Student: How does a binder grip a surface that mixes charges of both signs with small nonpolar patches? That is the problem posed by this site on YncB, a thermonuclease-family endonuclease from Propionibacteriales.

The target sequence is: MTAVAVVVGLLALAADRREGQRDTVVRVVDGDTVVVDDDDAQHRVRLLDVDTPETVAPGQPVQCLGPEASALLEQRLPVGAEVVLEFDEDRLDRYDRELAGVFDADDVLVNAEIARAGLGVAVVHTPNRRFYADVLEAQEEAERRERGRYSPSLACTPGPR

The starting minibinder, 73 residues long, is: NKALKEFKKWYKGEEAILKDAIENAKDDDDKDYAMILLIGAYNQGKKYLEENGLSPKEFIKKMEKLKKELEAR

Predicted starting complex, target first:
Amino acid sequence: MTAVAVVVGLLALAADRREGQRDTVVRVVDGDTVVVDDDDAQHRVRLLDVDTPETVAPGQPVQCLGPEASALLEQRLPVGAEVVLEFDEDRLDRYDRELAGVFDADDVLVNAEIARAGLGVAVVHTPNRRFYADVLEAQEEAERRERGRYSPSLACTPGPR
Amino acid sequence: NKALKEFKKWYKGEEAILKDAIENAKDDDDKDYAMILLIGAYNQGKKYLEENGLSPKEFIKKMEKLKKELEAR
Repeated sequence: MTAVAVVVGLLALAADRREGQRDTVVRVVDGDTVVVDDDDAQHRVRLLDVDTPETVAPGQPVQCLGPEASALLEQRLPVGAEVVLEFDEDRLDRYDRELAGVFDADDVLVNAEIARAGLGVAVVHTPNRRFYADVLEAQEEAERRERGRYSPSLACTPGPR
Repeated sequence: NKALKEFKKWYKGEEAILKDAIENAKDDDDKDYAMILLIGAYNQGKKYLEENGLSPKEFIKKMEKLKKELEAR
């Protein structure tokens, strides 16, 4: 257990530094993206294993269920709220967003709550699938309760499948 | 007016899903769901009307009526 072992241990701690820490919500960007502050920097966070409708699709004046997904995320993650992030194998996407499960102050996985309302669908972007089973189970509840995209009264076509 | 015509088409669809969510609300979880839908529709509809130079007054009254119906449940 020489100086090499100590350096490896410090690097492992640095790699997990963000995992399990409390971050503060700065703002919601849209139904699957939030900005958080870890007391050092602001990070754009993309919620893992769920896809939500875009707010406005190109060539369309009004987006189906996109604003509702954003409203849910804003309600669950108000400015100043504390969250805990959990990560998967790929930490960043190609847009430099952190890829995470986002847990609120009650330890609720917000990624799944979007799907539970029928406002997003469970998705896998390989290799990341850590929260897929939880999001899929929530999606199945939305199907049973006929919520959001599964409502028989829905007159529009949501962006994600 | 093109913007008003598109808004009315959109609102007809949104009103249907909102009324369905309110009418079928059985517990607090259902009420929270309906409120989320109402907030999203309110924000989008108000923004669209204002960006197109249209008064949101009648729309806001309709959304307030739906909110009161939900709260009475």

Tutor: The site spans helices and loops, with arginines and glutamates lying among leucines, alanines and serines. The binder meets it with its first two helices and the loop between them. All the structures and binding effects here are computed estimates, which only experiments could confirm.

Student: Each variant builds on the best design so far, the parent. How does Tyr33Arg affect the favourability of binding?

Tutor: It goes down sharply in the prediction. Tyr33, on the binder's second helix, rests against the target's Ala117 and Arg147 and hydrogen-bonds to the backbone of Gly148. Arginine gives up the ring and would bring positive charge near Arg147, which may be why no reliable complex emerges.

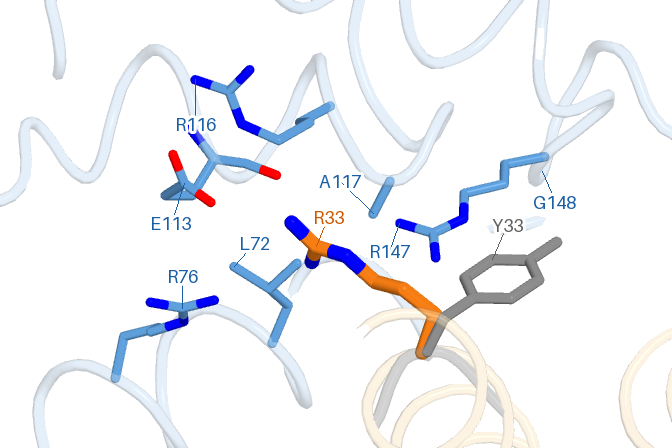
Tyr33Arg, laid onto the parent's pose near Ala117, Arg147 and Gly148, with the old side chain gray, the new one orange and target residues blue. Dashes in these pictures mark polar contacts in a single prediction; some don't hold up in repeat predictions, and the text doesn't count them.

Student: How does Asp32Glu alter the interaction?

Tutor: The modelled interaction is enhanced. Asp32, on the second helix, has no lasting contact, whereas Glu32 forms a salt bridge with the target's Arg76. The extra methylene probably lets the same charge reach a partner. This variant becomes the parent.

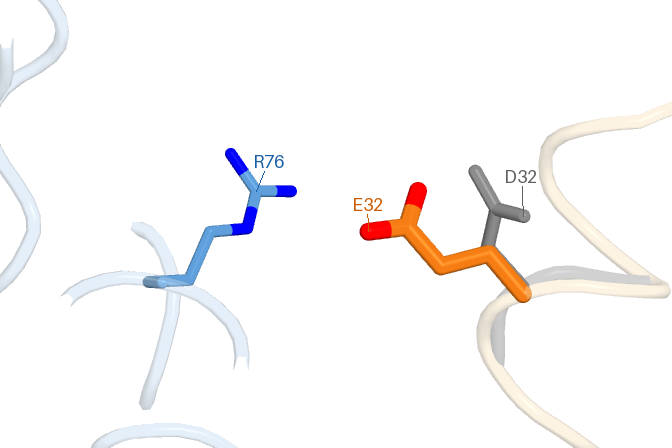
Asp32Glu with the target's Arg76.

Student: Does Asp30Lys+Leu37Phe reduce binding?

Tutor: Yes, predicted binding falls steeply, and the pose becomes uncertain. On the second helix, Asp30 forms salt bridges with the target's Arg145 and Arg147, while Leu37 lies against Glu68. Lysine could turn attraction into repulsion and phenylalanine could crowd its neighbours, but the pair cannot separate those effects.

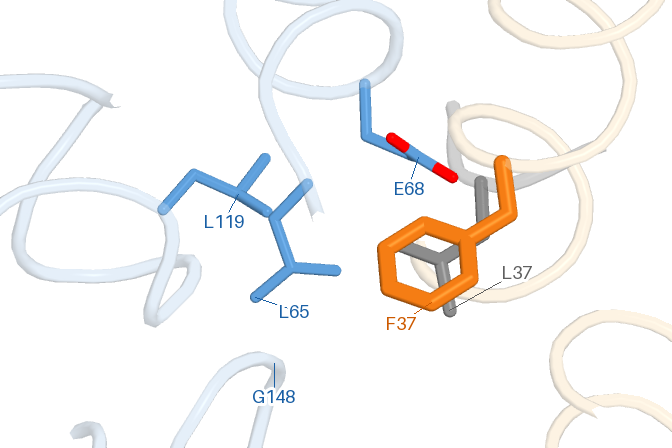
Leu37Phe near the target's Leu65, Glu68 and Leu119.

Student: Does Ile36Thr+Tyr48Phe improve binding?

Tutor: No, it is predicted to make binding much worse, with no dependable pose. Both sit on the second helix, where Ile36 presses on the target's Leu72 and Tyr48 only grazes Val62. Threonine shrinks a nonpolar contact and adds a hydroxyl, a plausible cost, though the tyrosine's lost hydroxyl may matter too.

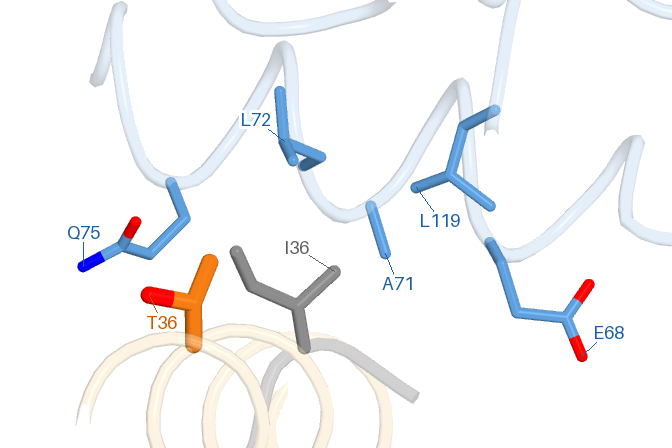
Ile36Thr near the target's Ala71, Leu72 and Gln75.

Student: Does the Ile39Arg variant bind more tightly or more loosely than the parent?

Tutor: Far more loosely, as modelled. Ile39, on the second helix, covers the target's Ala71 and Gln75. Arg39 trades that packing for a hydrogen bond to Gln75, and the binder's Glu32 and Ile36 also pick up contacts with that glutamine. Apparently these additions cannot replace a snug nonpolar fit over the alanine.

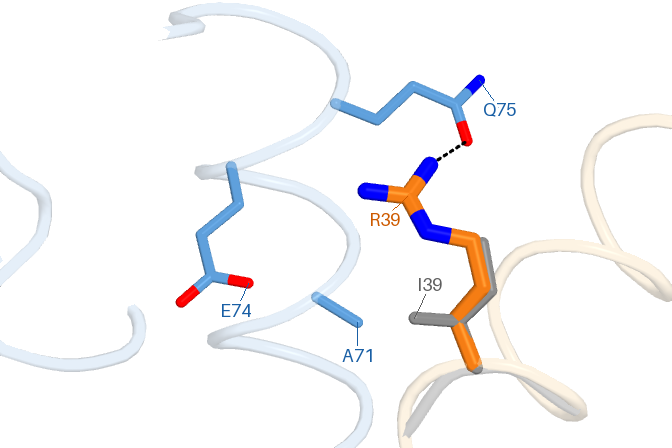
Ile39Arg with the target's Ala71, Glu74 and Gln75.

Student: What does Asp30Tyr do to the favourability of binding?

Tutor: The computed favourability drops greatly, and the binder has no well-defined placement. An aromatic ring can stack against arginine, but here it seems a poor substitute for a carboxylate paired with the target's Arg145 and Arg147.

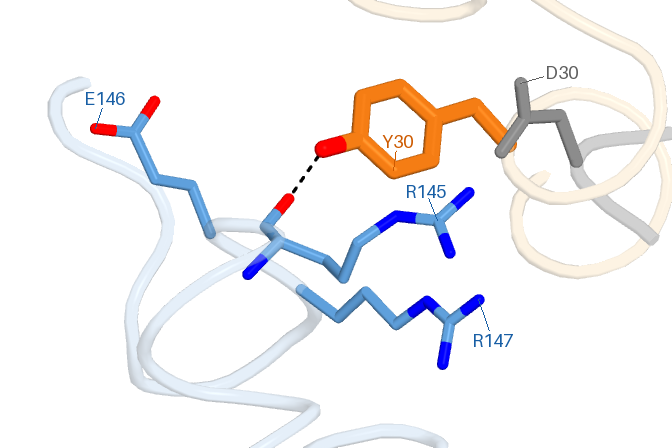
Asp30Tyr near the target's Arg145, Glu146 and Arg147.

Student: And how does Asp30Gln change the interaction?

Tutor: It is strongly diminished in the prediction, again without a trustworthy pose. Glutamine can still hydrogen-bond, but it is neutral and longer than aspartate. Polarity alone does not appear to satisfy those arginines.

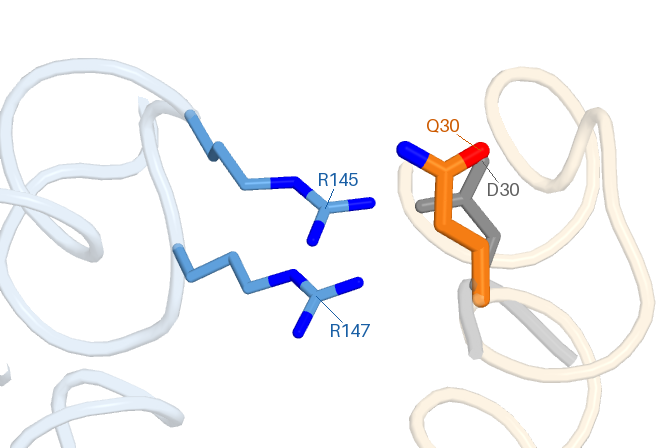
Asp30Gln, laid onto the parent's pose beside the target's Arg145 and Arg147.

Student: Does Asp30Phe reduce binding?

Tutor: Yes, heavily, by prediction, and the docking is unresolved. Phenylalanine offers the arginines neither a charge nor a hydrogen-bonding group. Every replacement at this position removes the negative charge, which suggests that the salt bridges help anchor the binder.

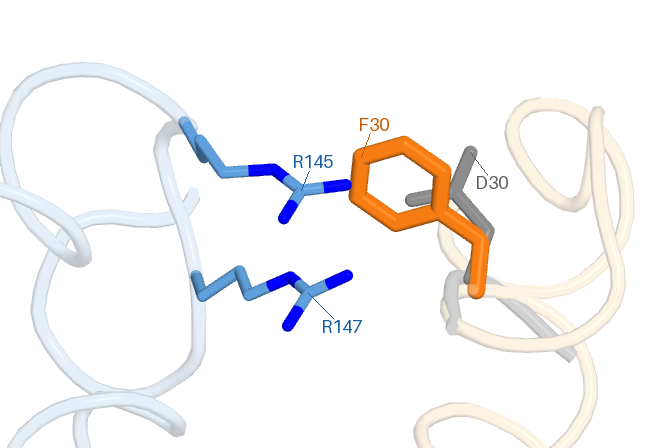
Asp30Phe, laid onto the parent's pose beside the target's Arg145 and Arg147.

Student: Does Asp20Trp+Ile36Phe improve binding?

Tutor: No, expected binding is far worse, and no convincing complex forms. Asp20, on the first helix, sits against the target's Ser153, and Ile36 against Leu72. Large rings might not fit in either place, but we cannot tell which swap does the damage.

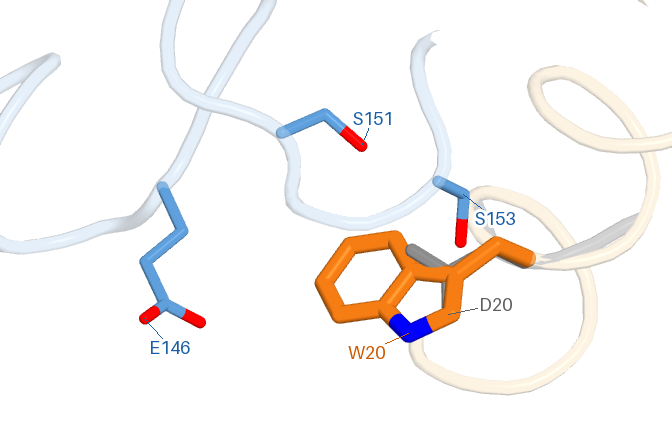
Asp20Trp, laid onto the parent's pose near the target's Glu146, Ser151 and Ser153.

Student: Is binding tighter or looser with Glu14Trp+Asp20Thr?

Tutor: Much looser in the model, with the pose left in doubt. Glu14, on the first helix, lies near the like-charged Glu68 of the target. Tryptophan removes that charge but adds considerable bulk, while threonine alters the contact with Ser153. Any electrostatic relief is presumably outweighed by one change or both.

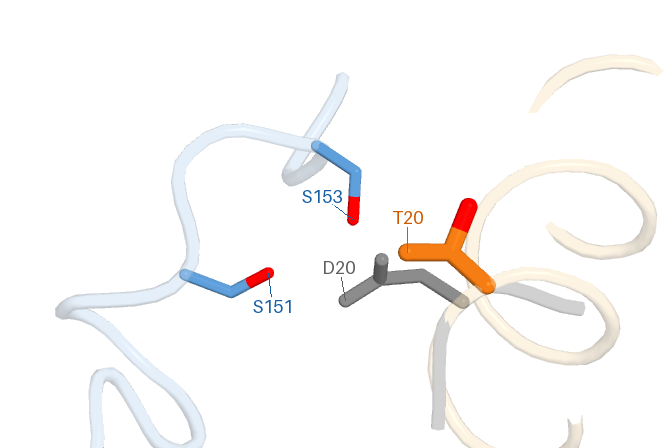
Asp20Thr near the target's Ser151 and Ser153.

Student: How is the favourability of binding affected by Tyr33Arg+Glu51Asp?

Tutor: It is predicted to fall a long way, with no settled pose. Glu51, on the second helix, has no persistent target contact. Tyr33Arg was already very damaging alone, so losing the tyrosine's packing and backbone hydrogen bond is probably explanation enough.

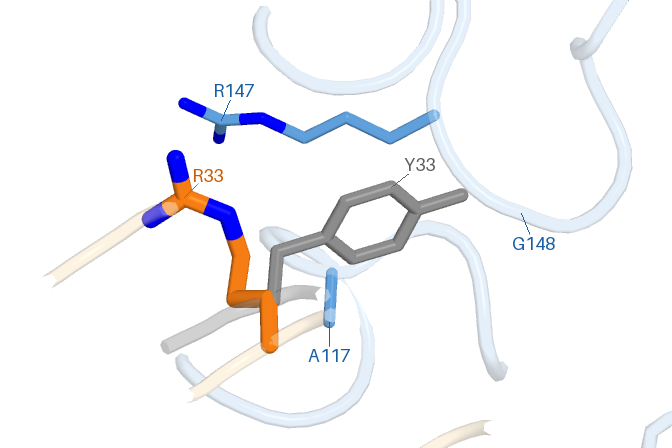
Tyr33Arg near the target's Ala117, Arg147 and Gly148.

Student: How does Asp29Lys alter the interaction?

Tutor: The computed interaction is greatly diminished. Asp29, early in the second helix, pairs with the target's Arg145 and Arg147; Lys29 merely brushes Glu113 and Arg147. The binder gains hydrogen bonds from Asp20 to Ser151 and Tyr33 to Glu113, but Tyr33 loses its bond to Gly148, Ile17 leaves Ser151 and Ile39 leaves Ala71. Reversing this charge seems to shift the whole interface.

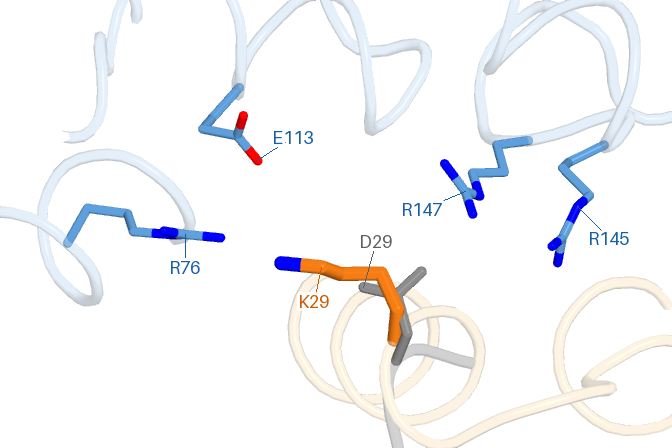
Asp29Lys with the target's Glu113, Arg145 and Arg147.

Student: Does Ala16His+Ile36Trp reduce binding?

Tutor: Yes, the predicted loss is large, and the binder's position is uncertain. Ala16, on the first helix, only skims the target's Ser153. Tryptophan may be too big for Ile36's place against Leu72, although histidine also adds bulk and could share the blame.

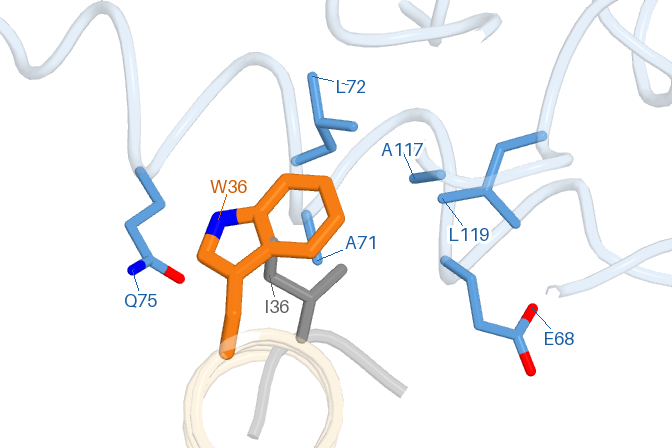
Ile36Trp near the target's Ala71, Leu72, Gln75 and Leu119.

Student: Does Tyr33Asp+Asn43Leu improve binding?

Tutor: No, modelled binding is much worse, without a credible pose. Aspartate might seem a good partner for the target's Arg147, but it lacks the tyrosine's reach and packing surface. Asn43, on the second helix, has just a glancing contact with Glu74. I suspect the missing ring, though this pair doesn't isolate it.

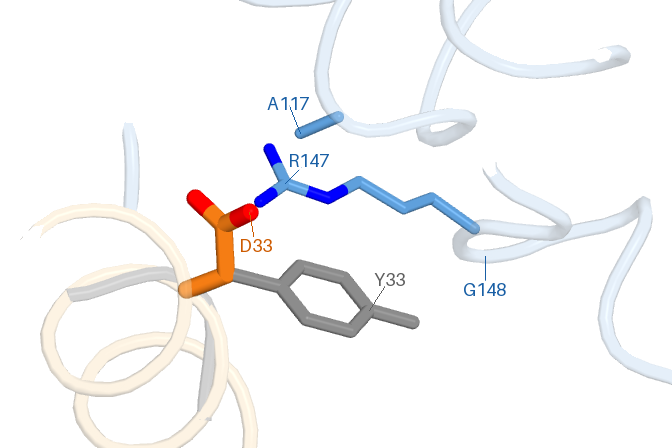
Tyr33Asp, laid onto the parent's pose near the target's Ala117, Arg147 and Gly148.

Student: Does Ile36Lys+Ala41Lys bind more tightly or more loosely?

Tutor: Far more loosely, according to the prediction, which finds no reliable arrangement. Ala41, on the second helix, lies at the fringe of the target's Glu68, so lysine there could in principle find an opposite charge. Lys36, however, would put a charge against nonpolar Leu72. Either swap may contribute.

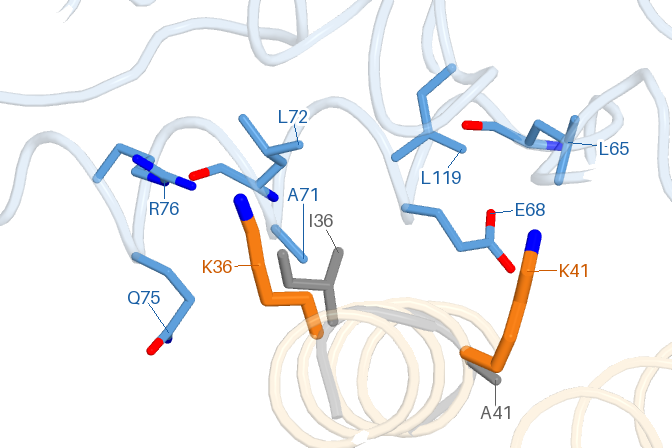
Ile36Lys+Ala41Lys, laid onto the parent's pose near the target's Glu68, Leu72 and Arg76.

Student: How does Asp20Ser affect the favourability of binding?

Tutor: It goes down markedly in the model, and the pose is no longer secure. Asp20 simply rests on the target's Ser153, so its contacts don't explain a loss this large. Still, the lone swap suggests that losing aspartate could also have hurt the tryptophan and threonine variants.

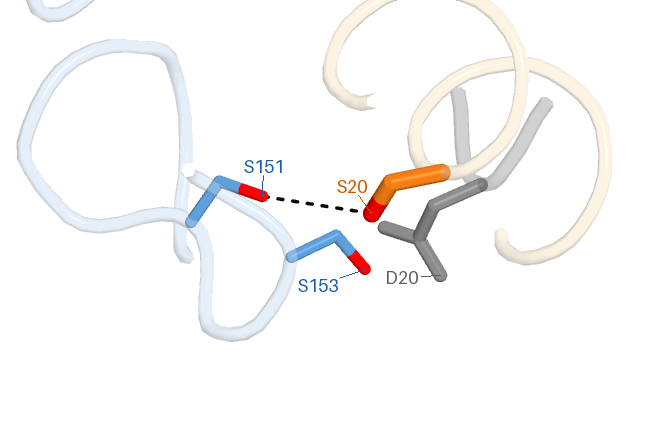
Asp20Ser near the target's Ser151 and Ser153.

Student: How does Ile17Phe change the interaction?

Tutor: It is greatly enhanced in the prediction. Ile17, on the first helix, touches only the target's Ser151. Phe17 keeps that contact and spreads across Leu65, Ser153 and Leu154. The binder's Asp20 also gains a hydrogen bond to Ser153, and Ile36 reaches Ala71. The ring probably fills a partly nonpolar space that isoleucine leaves open. This is the new parent.

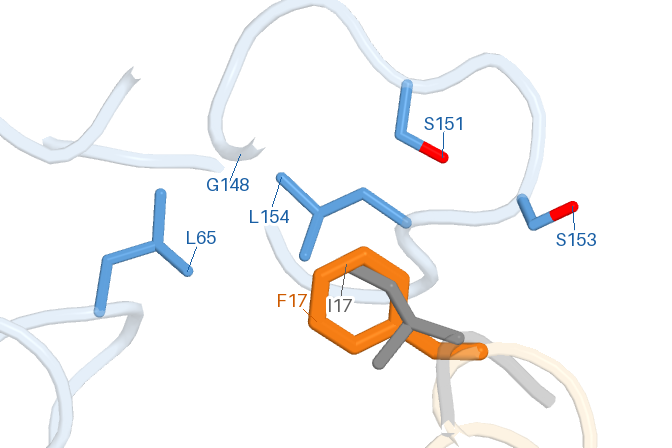
Ile17Phe with the target's Leu65, Ser151, Ser153 and Leu154.

Student: Does Glu6Gln+Glu14Gln reduce binding?

Tutor: No, it increases predicted binding. On the first helix, Glu6 has only a faint contact with the target's Pro61, and Gln6 has no steady one. Gln14 lightly touches Glu68 without the like charge that Glu14 brought. Relieving that repulsion with a similarly sized side chain is a reasonable explanation, but neither swap is tested alone. Both carry forward into the parent.

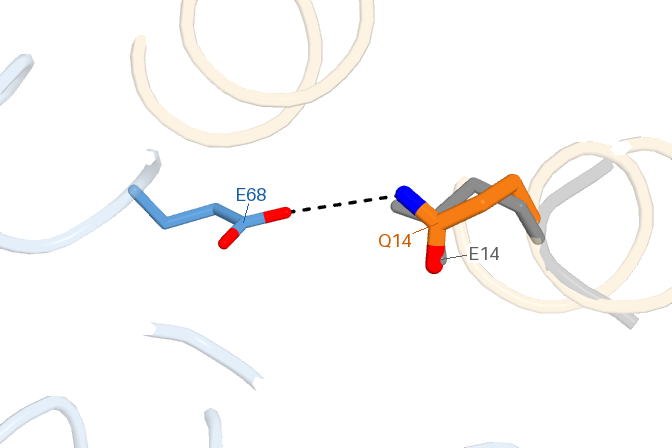
Glu14Gln with the target's Glu68.

Student: Does Phe17Thr improve binding?

Tutor: No, it makes computed binding far worse. Thr17 hydrogen-bonds to the backbone of the target's Ser153 but gives up the ring's packing, including that on Leu65 and Leu154. With isoleucine also trailing phenylalanine, broad nonpolar coverage appears to be what this position rewards.

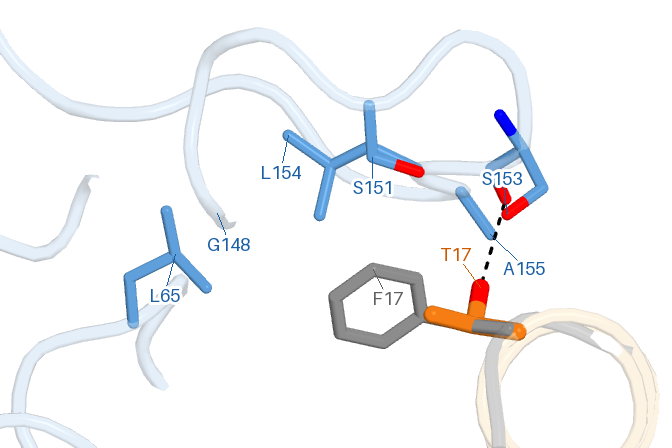
Phe17Thr near the target's Leu65, Ser151, Ser153 and Leu154.

Student: Which design comes out best overall?

Tutor: The one carrying Glu6Gln+Glu14Gln+Ile17Phe+Asp32Glu. It is predicted to bind far better than the starting design, and its interface is modelled with confidence.

Its sequence is: NKALKQFKKWYKGQEAFLKDAIENAKDDDDKEYAMILLIGAYNQGKKYLEENGLSPKEFIKKMEKLKKELEAR

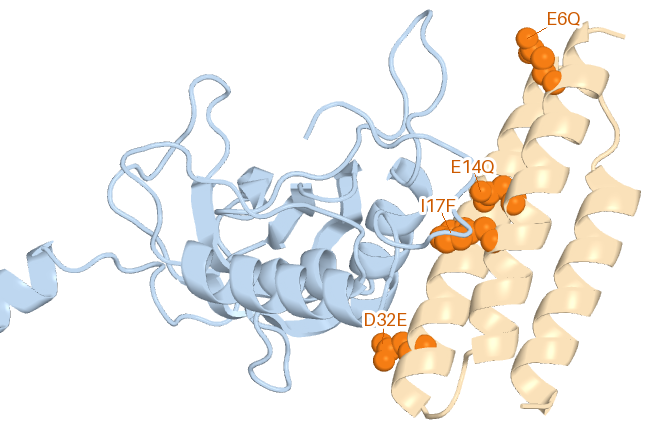
The final complex, with the target pale blue, the binder pale orange and the side chains that differ from the start shown as orange spheres.

Student: So what does this target want from a binder?

Tutor: The predictions favor acids facing its arginines: the binder's Asp29 and Asp30 against Arg145 and Arg147, and the longer Glu32 reaching Arg76. They favor phenylalanine at position 17, spanning Leu65 and the loop around Leu154, with Asp20 kept beside Ser153. Tyrosine suits position 33, where it both packs and bonds to the Gly148 backbone.

Along the target's helix, they favor medium-sized nonpolar side chains: Ile39 over Ala71 and probably Ile36 over Ala71 and Leu72, though position 36 only ever changes alongside another. Leu37 against Glu68 and Gln44 against Val62 and Pro67 complete the interface, and neutral glutamine at 14 may be preferable to an acid near Glu68.

They argue against reversing the charge at 29, removing it at 30, putting arginine at 33 or 39, and giving up good packing for an isolated hydrogen bond.